The target is an anti-sigma factor from Amycolatopsis.

Target sequence: MVRTLTHGVVSRAEFGLDAISDAKMAVDEACSQLVQPAALGAVLLCVFHEVPEGIAVSISTRTTTPFLPSETTFGWHVLTTLAGSVAARCEPIPGEMGGTTTIDLVLAPGTSDG

Starting antibody Fv, numbered sequentially along each chain: VH: EVQLVESGGGLVQPGGSLRLSCATSGYTIDDYAIHWMRQAPGKGLEWVAGINPYYDETSHNQRFMDRFTISVDKSTSTAYMQMNSLRAEDTAVYYCARFDYDEDEKIVVGLGVWGQGTLVTVSS VL: DIQMTQSPSSLSASVGDRVTITCRASQDVNKFLNWYQQKPGKAPKLLIYYASNLQSGVPSRFSGSGSGTDYTLTISSLQPEDFATYYCQQYGGLPLTFGQGTKVEIK

Modelled complex:
Amino acid sequence: MVRTLTHGVVSRAEFGLDAISDAKMAVDEACSQLVQPAALGAVLLCVFHEVPEGIAVSISTRTTTPFLPSETTFGWHVLTTLAGSVAARCEPIPGEMGGTTTIDLVLAPGTSDG
Amino acid sequence: EVQLVESGGGLVQPGGSLRLSCATSGYTIDDYAIHWMRQAPGKGLEWVAGINPYYDETSHNQRFMDRFTISVDKSTSTAYMQMNSLRAEDTAVYYCARFDYDEDEKIVVGLGVWGQGTLVTVSS
Amino acid sequence: DIQMTQSPSSLSASVGDRVTITCRASQDVNKFLNWYQQKPGKAPKLLIYYASNLQSGVPSRFSGSGSGTDYTLTISSLQPEDFATYYCQQYGGLPLTFGQGTKVEIK
Repeated sequence: MVRTLTHGVVSRAEFGLDAISDAKMAVDEACSQLVQPAALGAVLLCVFHEVPEGIAVSISTRTTTPFLPSETTFGWHVLTTLAGSVAARCEPIPGEMGGTTTIDLVLAPGTSDG
Repeated sequence: EVQLVESGGGLVQPGGSLRLSCATSGYTIDDYAIHWMRQAPGKGLEWVAGINPYYDETSHNQRFMDRFTISVDKSTSTAYMQMNSLRAEDTAVYYCARFDYDEDEKIVVGLGVWGQGTLVTVSS
Repeated sequence: DIQMTQSPSSLSASVGDRVTITCRASQDVNKFLNWYQQKPGKAPKLLIYYASNLQSGVPSRFSGSGSGTDYTLTISSLQPEDFATYYCQQYGGLPLTFGQGTKVEIK
């Protein structure tokens, strides 16, 4: 479902075919990074909005302990290769040992004149 | 001022039980997790268990195989650790600590405020 | 379990010396790492949280750095009150785990 929604959003923003493929893969990888650390019963929240550089996506979940994706892994490299920018943050939740981890992506429509 | 004060330590025989208390003040106990650590004489620190008091969710170091359980009485702002089937190697100073966060920087701090500890001696 | 290994286990230093203590985690702890000071008969005192943030009331001669698996506590100019045992501790995974400690002694 997230893959199909991503396709629709970036297609309406007139991304090129390669950029659409890259966007879907980047969102898939970001979601994958958050599945394992997510607390039992937590949901993944994806928020899309327009920015001058393209489409910004925030993917977030609650975690059992404080969590940030490791920037030295292959998965993080995939994100930085496919997205225009990638950042992560972990915000505390009162009373909890964990927090909310958010991966922020900026998806660019492409640099091709074609 | 945030304070945590442990009590209930003492001398107990092997196989016995003991209940430790962690009295909290200066904050609302529901807003922060409480953790228990221990330190055997001349040794390092070891995490025992933690509790999220809002949801009554607990986490335990499996090393202790459910011998130690923790709880919170919100009406008295006190956390408890029930220790059962005590062994000589459980002799230690036991600390409670609050799991903190930095609201201004939005950072999870961890074990920020500690009590002074209470000694448990398990000896025949 | 995430194992935390401190180096050295002990060191001797003089007042005014620069002291460096290292802590290596068995896996990435994502800067969820604290440093504590403990004096005999006292509870641990938080010095540094989230690898590099100085706790309120802690002198600026203390600093922390590192990422991934490798972390460092530095005391830029050792003072008489700094002779103590220092512990690193990770909170990026359960169980919470501590290093074995580094005792800083008068030379």

All structures and effects on binding described here are computed predictions, not measurements.

Trial 1 makes the edit heavy Y32→L in CDR-H1 and scores below the starting design, which stays the parent, meaning the best design so far. Neither version has a reliable placement on the target, so contacts cannot explain the drop.

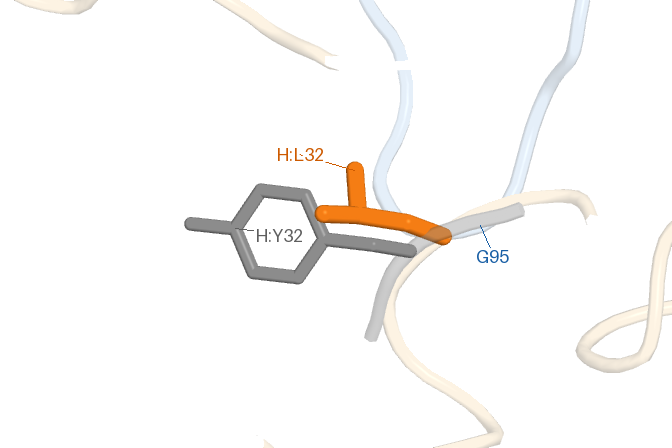
Heavy Y32→L near target G95, with the old side chain gray, the new one orange and the target blue. Only one of the repeated predictions is pictured each time, with dashes for its possible hydrogen bonds; the text counts only contacts that most of the models share.

Trial 2 pairs heavy Y32→G with light L94→P in CDR-L3, and computed binding goes down. Glycine tends to loosen a loop and proline to restrict one, but with the pose still uncertain, the cause is unknown.

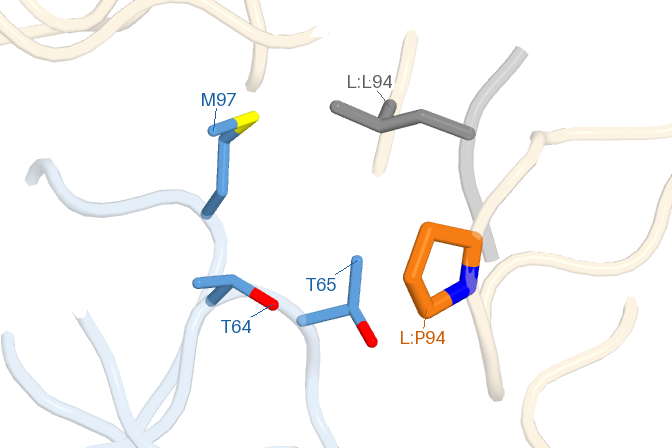
Light L94→P with target T64, T65 and M97.

Trial 3, heavy A33→W in CDR-H1 with heavy P53→V in CDR-H2, scores about level with the parent. There is still no dependable interface to interpret, and neither edit is kept.

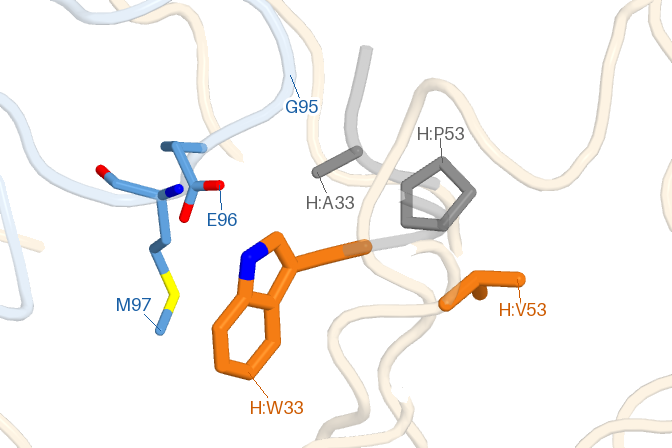
Heavy A33→W and P53→V with target G95, E96 and M97.

With heavy Y55→R in CDR-H2, trial 4 scores above the parent and replaces it. The antibody now has a well-defined pose, in which the arginine lies against target E96 and forms a salt bridge with it. Target R62 is also close, but pairing with the glutamate probably outweighs the repulsion between the arginines.

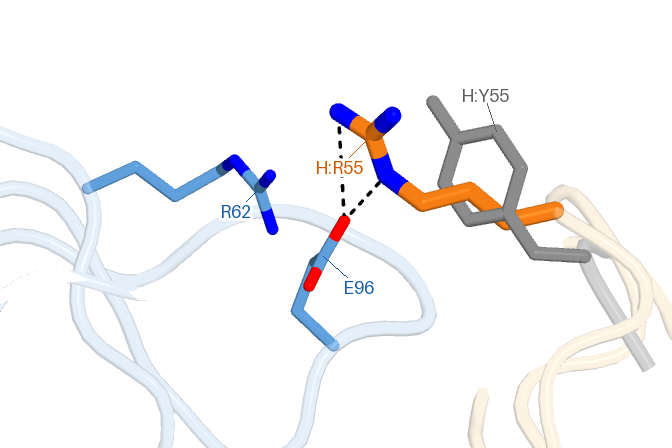
Heavy Y55→R with target R62 and E96.

Trial 5 combines heavy K106→Y in CDR-H3 with light G93→Y in CDR-L3, and computed binding goes down. In the parent, the lysine only grazes target C90, E91 and P92, as the glycine does target T65. With both tyrosines the pose becomes uncertain, perhaps because one ring or both fit poorly.

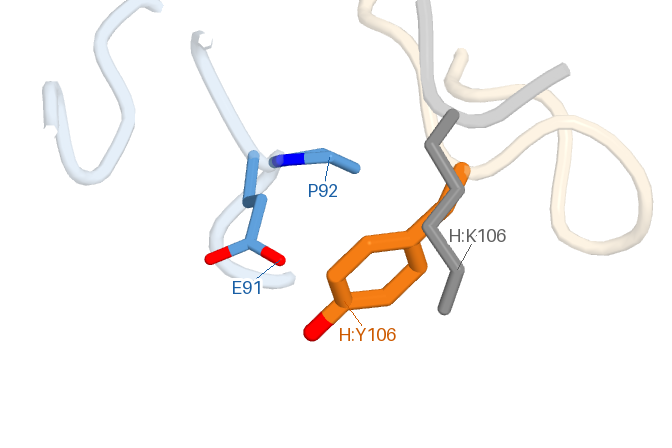
Heavy K106→Y with target E91 and P92.

In trial 6, heavy A33→L and light G92→L send computed binding far down. The alanine sits at the edge of target G95, and the glycine's backbone hydrogen-bonds to target T65. The edited antibody cannot be placed reliably. Crowding is plausible, but cannot be pinned on either leucine.

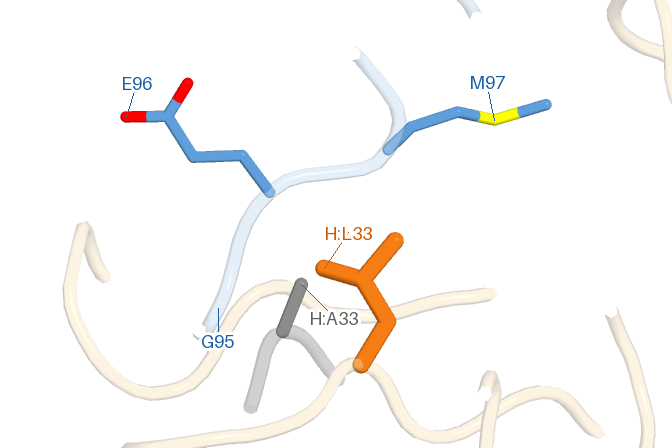
Heavy A33→L with target G95, E96 and M97.

Trial 7 introduces heavy R55→V and light Y91→W and scores far below the parent. Valine cannot make the salt bridge to target E96, while tryptophan enlarges a CDR-L3 ring that rests on target P66. The defined pose is lost. Trial 4 makes removal of the arginine a likely cause, though the tryptophan may contribute.

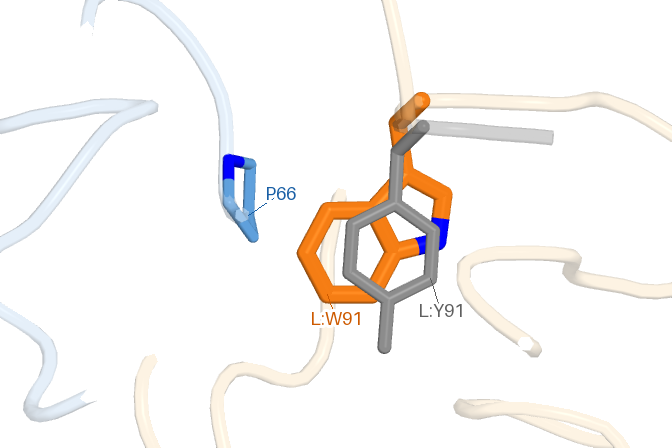
Light Y91→W with target P66.

Heavy F99→H and heavy K106→N, both in CDR-H3, leave computed binding about unchanged in trial 8. Histidine lies against target M97 as phenylalanine does, suggesting that either flat ring serves there. Asparagine meets target P92 more closely than the lysine does. Neither edit is carried forward.

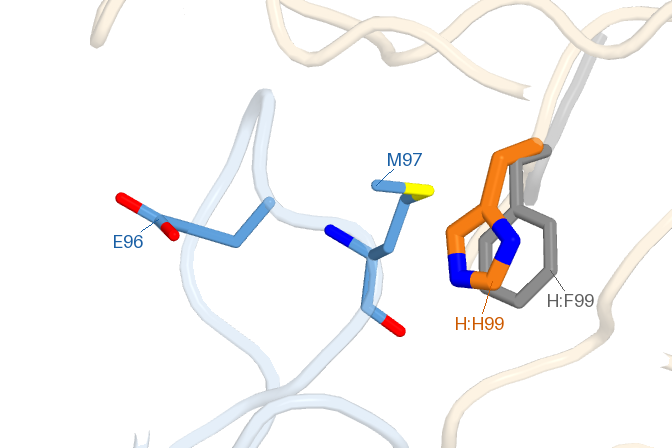
Heavy F99→H with target E96 and M97.

Trial 9 makes heavy Y54→K and heavy V108→M, and computed binding goes up, giving a new parent. In CDR-H3, the valine contacts target P66 and P92; the longer, flexible methionine keeps both and also reaches target C90, G98 and G99. In CDR-H2, the lysine just brushes target P94, where the tyrosine has no lasting contact. Elsewhere, heavy F99 gains target P66 and light L94 loses target M97. Fuller coverage of this largely nonpolar patch may explain the gain, but the edits are not tested separately.

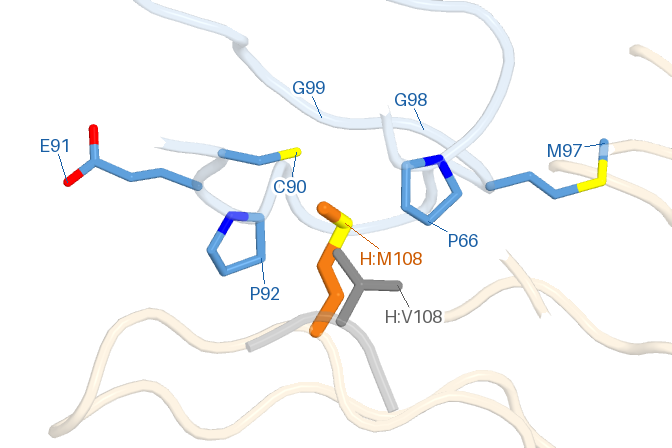
Heavy V108→M with target P66, C90, P92, G98 and G99.

Light Y50→S in CDR-L2, trial 10, scores much like the parent and is not kept. Serine gives up the tyrosine's marginal contact with target L68. Light L94 and L96 settle against target M97, and heavy M108 loses target G99. The ring appears dispensable.

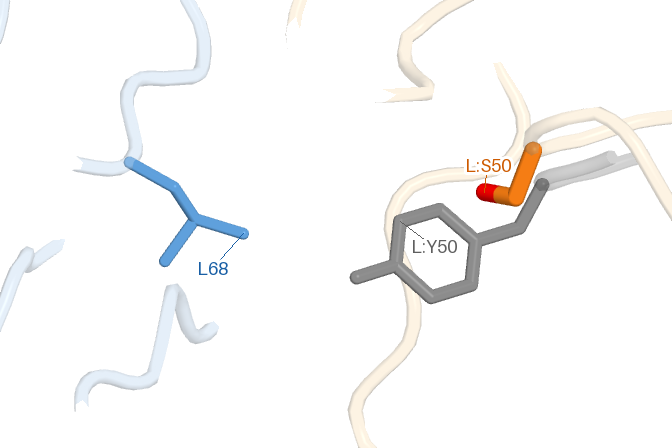
Light Y50→S with target L68.

Trial 11 joins heavy R55→I to light G92→S and scores below the parent. Serine preserves the backbone hydrogen bond to target T65, but isoleucine finds no stable partner. Target E96 loses both its salt bridge and its hydrogen bond from heavy N52. These polar losses probably explain the drop, which comes despite light L94 and L96 gaining contact with target M97.

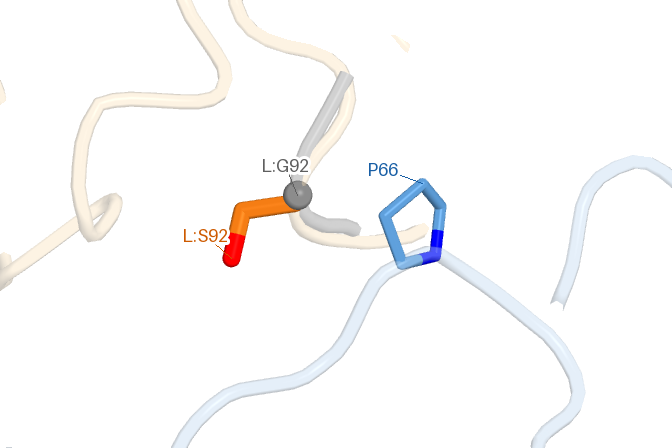
Light G92→S with target P66.

In trial 12, heavy P53→A leaves computed binding roughly where it is, and the parent stays. The proline's faint contact with target G95 disappears, and heavy E57 gains a salt bridge to target R62, with no clear net benefit.

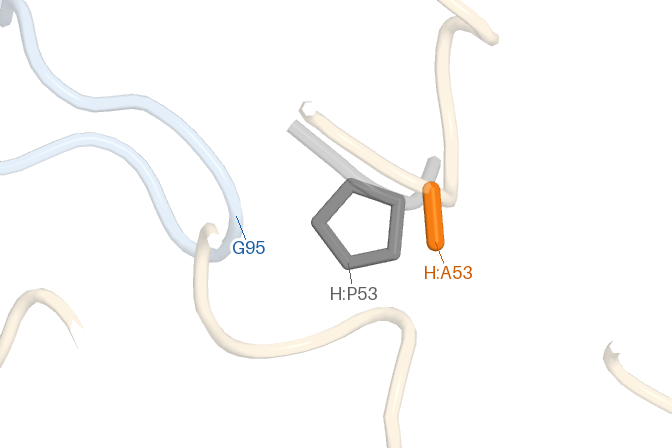
Heavy P53→A with target G95.

Trial 13, heavy Y32→L with light D28→R, scores far below the parent. In CDR-L1, the aspartate sits against target S70 and hydrogen-bonds to it, whereas the long, oppositely charged arginine only skims target S70 and T72. The leucine presses closer to target G95 than the tyrosine does, and that glycine's backbone hydrogen bond moves from heavy D31 to heavy A33. Among other shifts, heavy N52 loses its bond to target E96. Losing the serine bond is plausibly costly, but the leucine is unfavorable alone in trial 1, so both edits may matter.

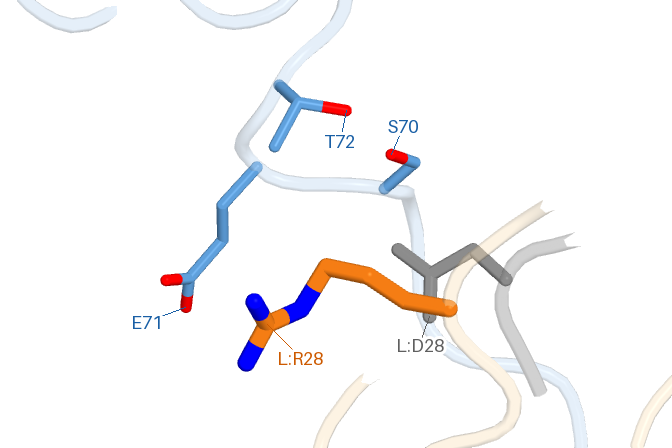
Light D28→R with target S70, E71 and T72.

Trial 14 makes the single edit light G92→Y, and computed binding goes down. The backbone bond to target T65 survives, the ring adds contacts with target P66 and F67, and light L94 and L96 reach target M97. However, heavy F99 loses target P66, and light F32 loses target F67 and C90. The rigid ring seems to win its contacts by displacing useful neighbors.

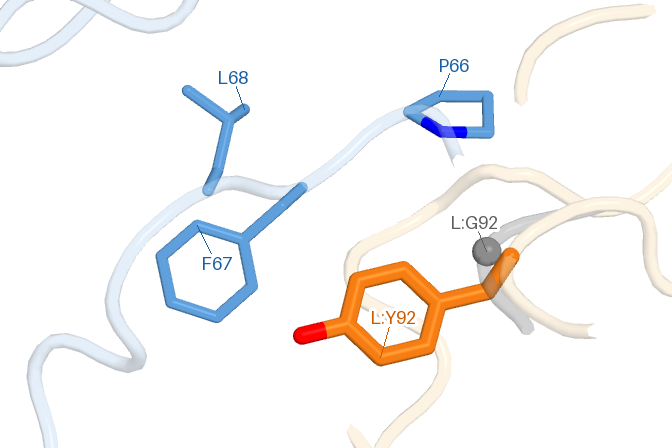
Light G92→Y with target P66, F67 and L68.

With heavy Y101→T and heavy M108→N, trial 15 scores on a par with the parent, which is retained. Threonine keeps target P94, gives up target P92 and hydrogen-bonds to the backbone of target G95. Asparagine keeps only target P66 from the methionine's broad patch, but bonds to the backbone of target M97. Neighboring contacts also shift, and the new polar interactions may offset the lost nonpolar surface.

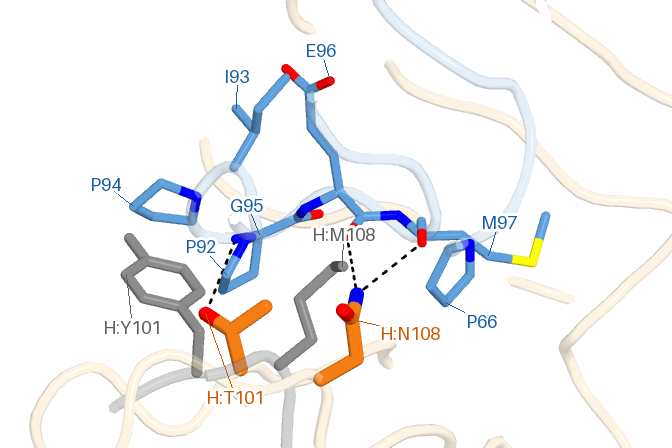
Heavy Y101→T and M108→N with target P66, P92, P94, G95 and M97.

Trial 16 combines heavy A33→L with heavy G50→R in CDR-H2, and computed binding goes down sharply. Both small residues lightly touch target M97 in the parent, and the alanine also borders target G95 and E96. After the edits, no trustworthy pose remains. The larger side chains may take up room that this target loop needs.

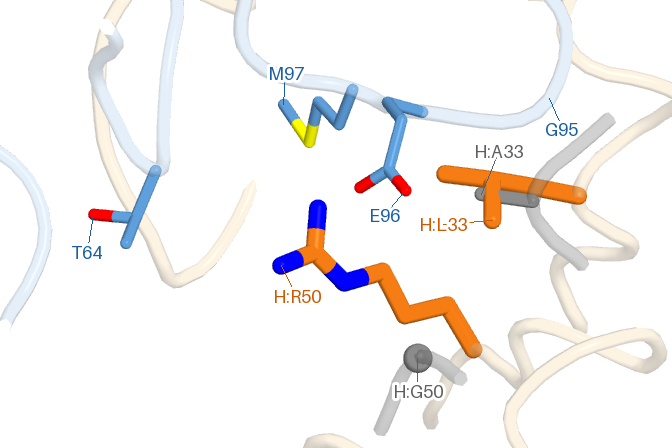
Heavy A33→L and G50→R with target T64, G95, E96 and M97.

Trial 17, light G92→M with light G93→H, scores far above the parent, and both edits are kept. Methionine retains the backbone bond to target T65 and adds contact with target F67, while histidine, like the glycine before it, only grazes target T65. Heavy A33 closes on target E96, heavy N52 moves its hydrogen bond from target E96 to the backbone of target M97, and heavy E57 pairs with target R62. Unlike the tyrosine of trial 14, methionine leaves the contacts of light F32 and heavy F99 intact, possibly because it can bend around them. Its share of the gain cannot be separated from the histidine's.

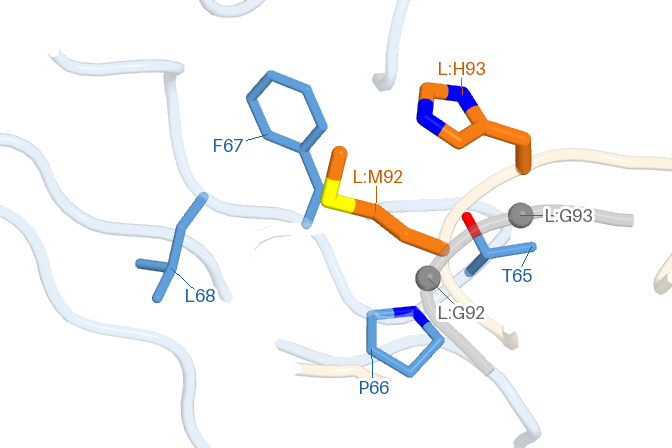
Light G92→M and G93→H with target T65, P66, F67 and L68.

The best design overall comes from trial 17 and scores far above the start, with a confidently predicted interface. It carries heavy Y54→K, Y55→R and V108→M, plus light G92→M and G93→H.

Final sequence: VH: EVQLVESGGGLVQPGGSLRLSCATSGYTIDDYAIHWMRQAPGKGLEWVAGINPKRDETSHNQRFMDRFTISVDKSTSTAYMQMNSLRAEDTAVYYCARFDYDEDEKIMVGLGVWGQGTLVTVSS VL: DIQMTQSPSSLSASVGDRVTITCRASQDVNKFLNWYQQKPGKAPKLLIYYASNLQSGVPSRFSGSGSGTDYTLTISSLQPEDFATYYCQQYMHLPLTFGQGTKVEIK

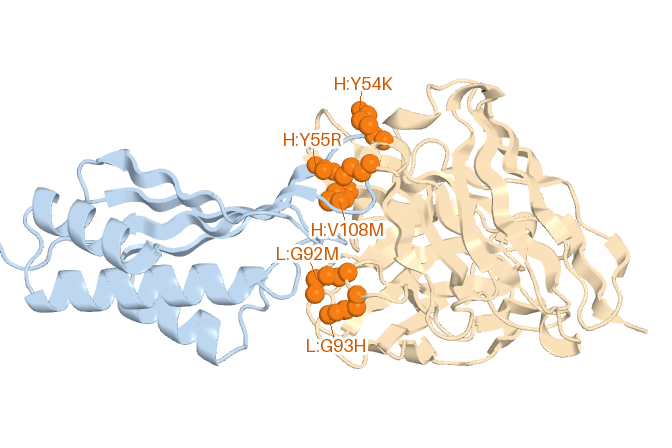
The final complex, with the target pale blue, the antibody pale orange and side chains that differ from the start as orange spheres.

The predictions favor a binder that holds two stretches of this target, T65 to S70 and C90 to G99. The best-supported choice is arginine at heavy 55, opposite target E96: it helps on its own, and both designs that put a nonpolar residue in its place score lower. Heavy D31 and N52 add hydrogen bonds to the target backbone, as does light N30, and a short acceptor such as light D28 appears to suit target S70. The salt bridge from heavy E57 to target R62 is less telling, since it also appears in unchanged and poorer designs.

Over the nonpolar surface, the favored design uses flexible methionines, at heavy 108 against target P66 and P92 and at light 92 against target F67, though each arrives with a second edit. Rings at heavy 99, heavy 101, light 32 and light 91 surround these contacts, while heavy H35 and light L94 and L96 meet target M97. Polar residues that bond to the target backbone are tolerated together at heavy 101 and 108, and light 50 and heavy 53 accept smaller side chains.

The predictions argue against leucine at heavy 32 and tyrosine at light 92. From paired edits only, they also discourage arginine at light 28 and added bulk at heavy 33 and 50 once the pose is established. Added contacts appear most useful when they leave the neighboring ones in place.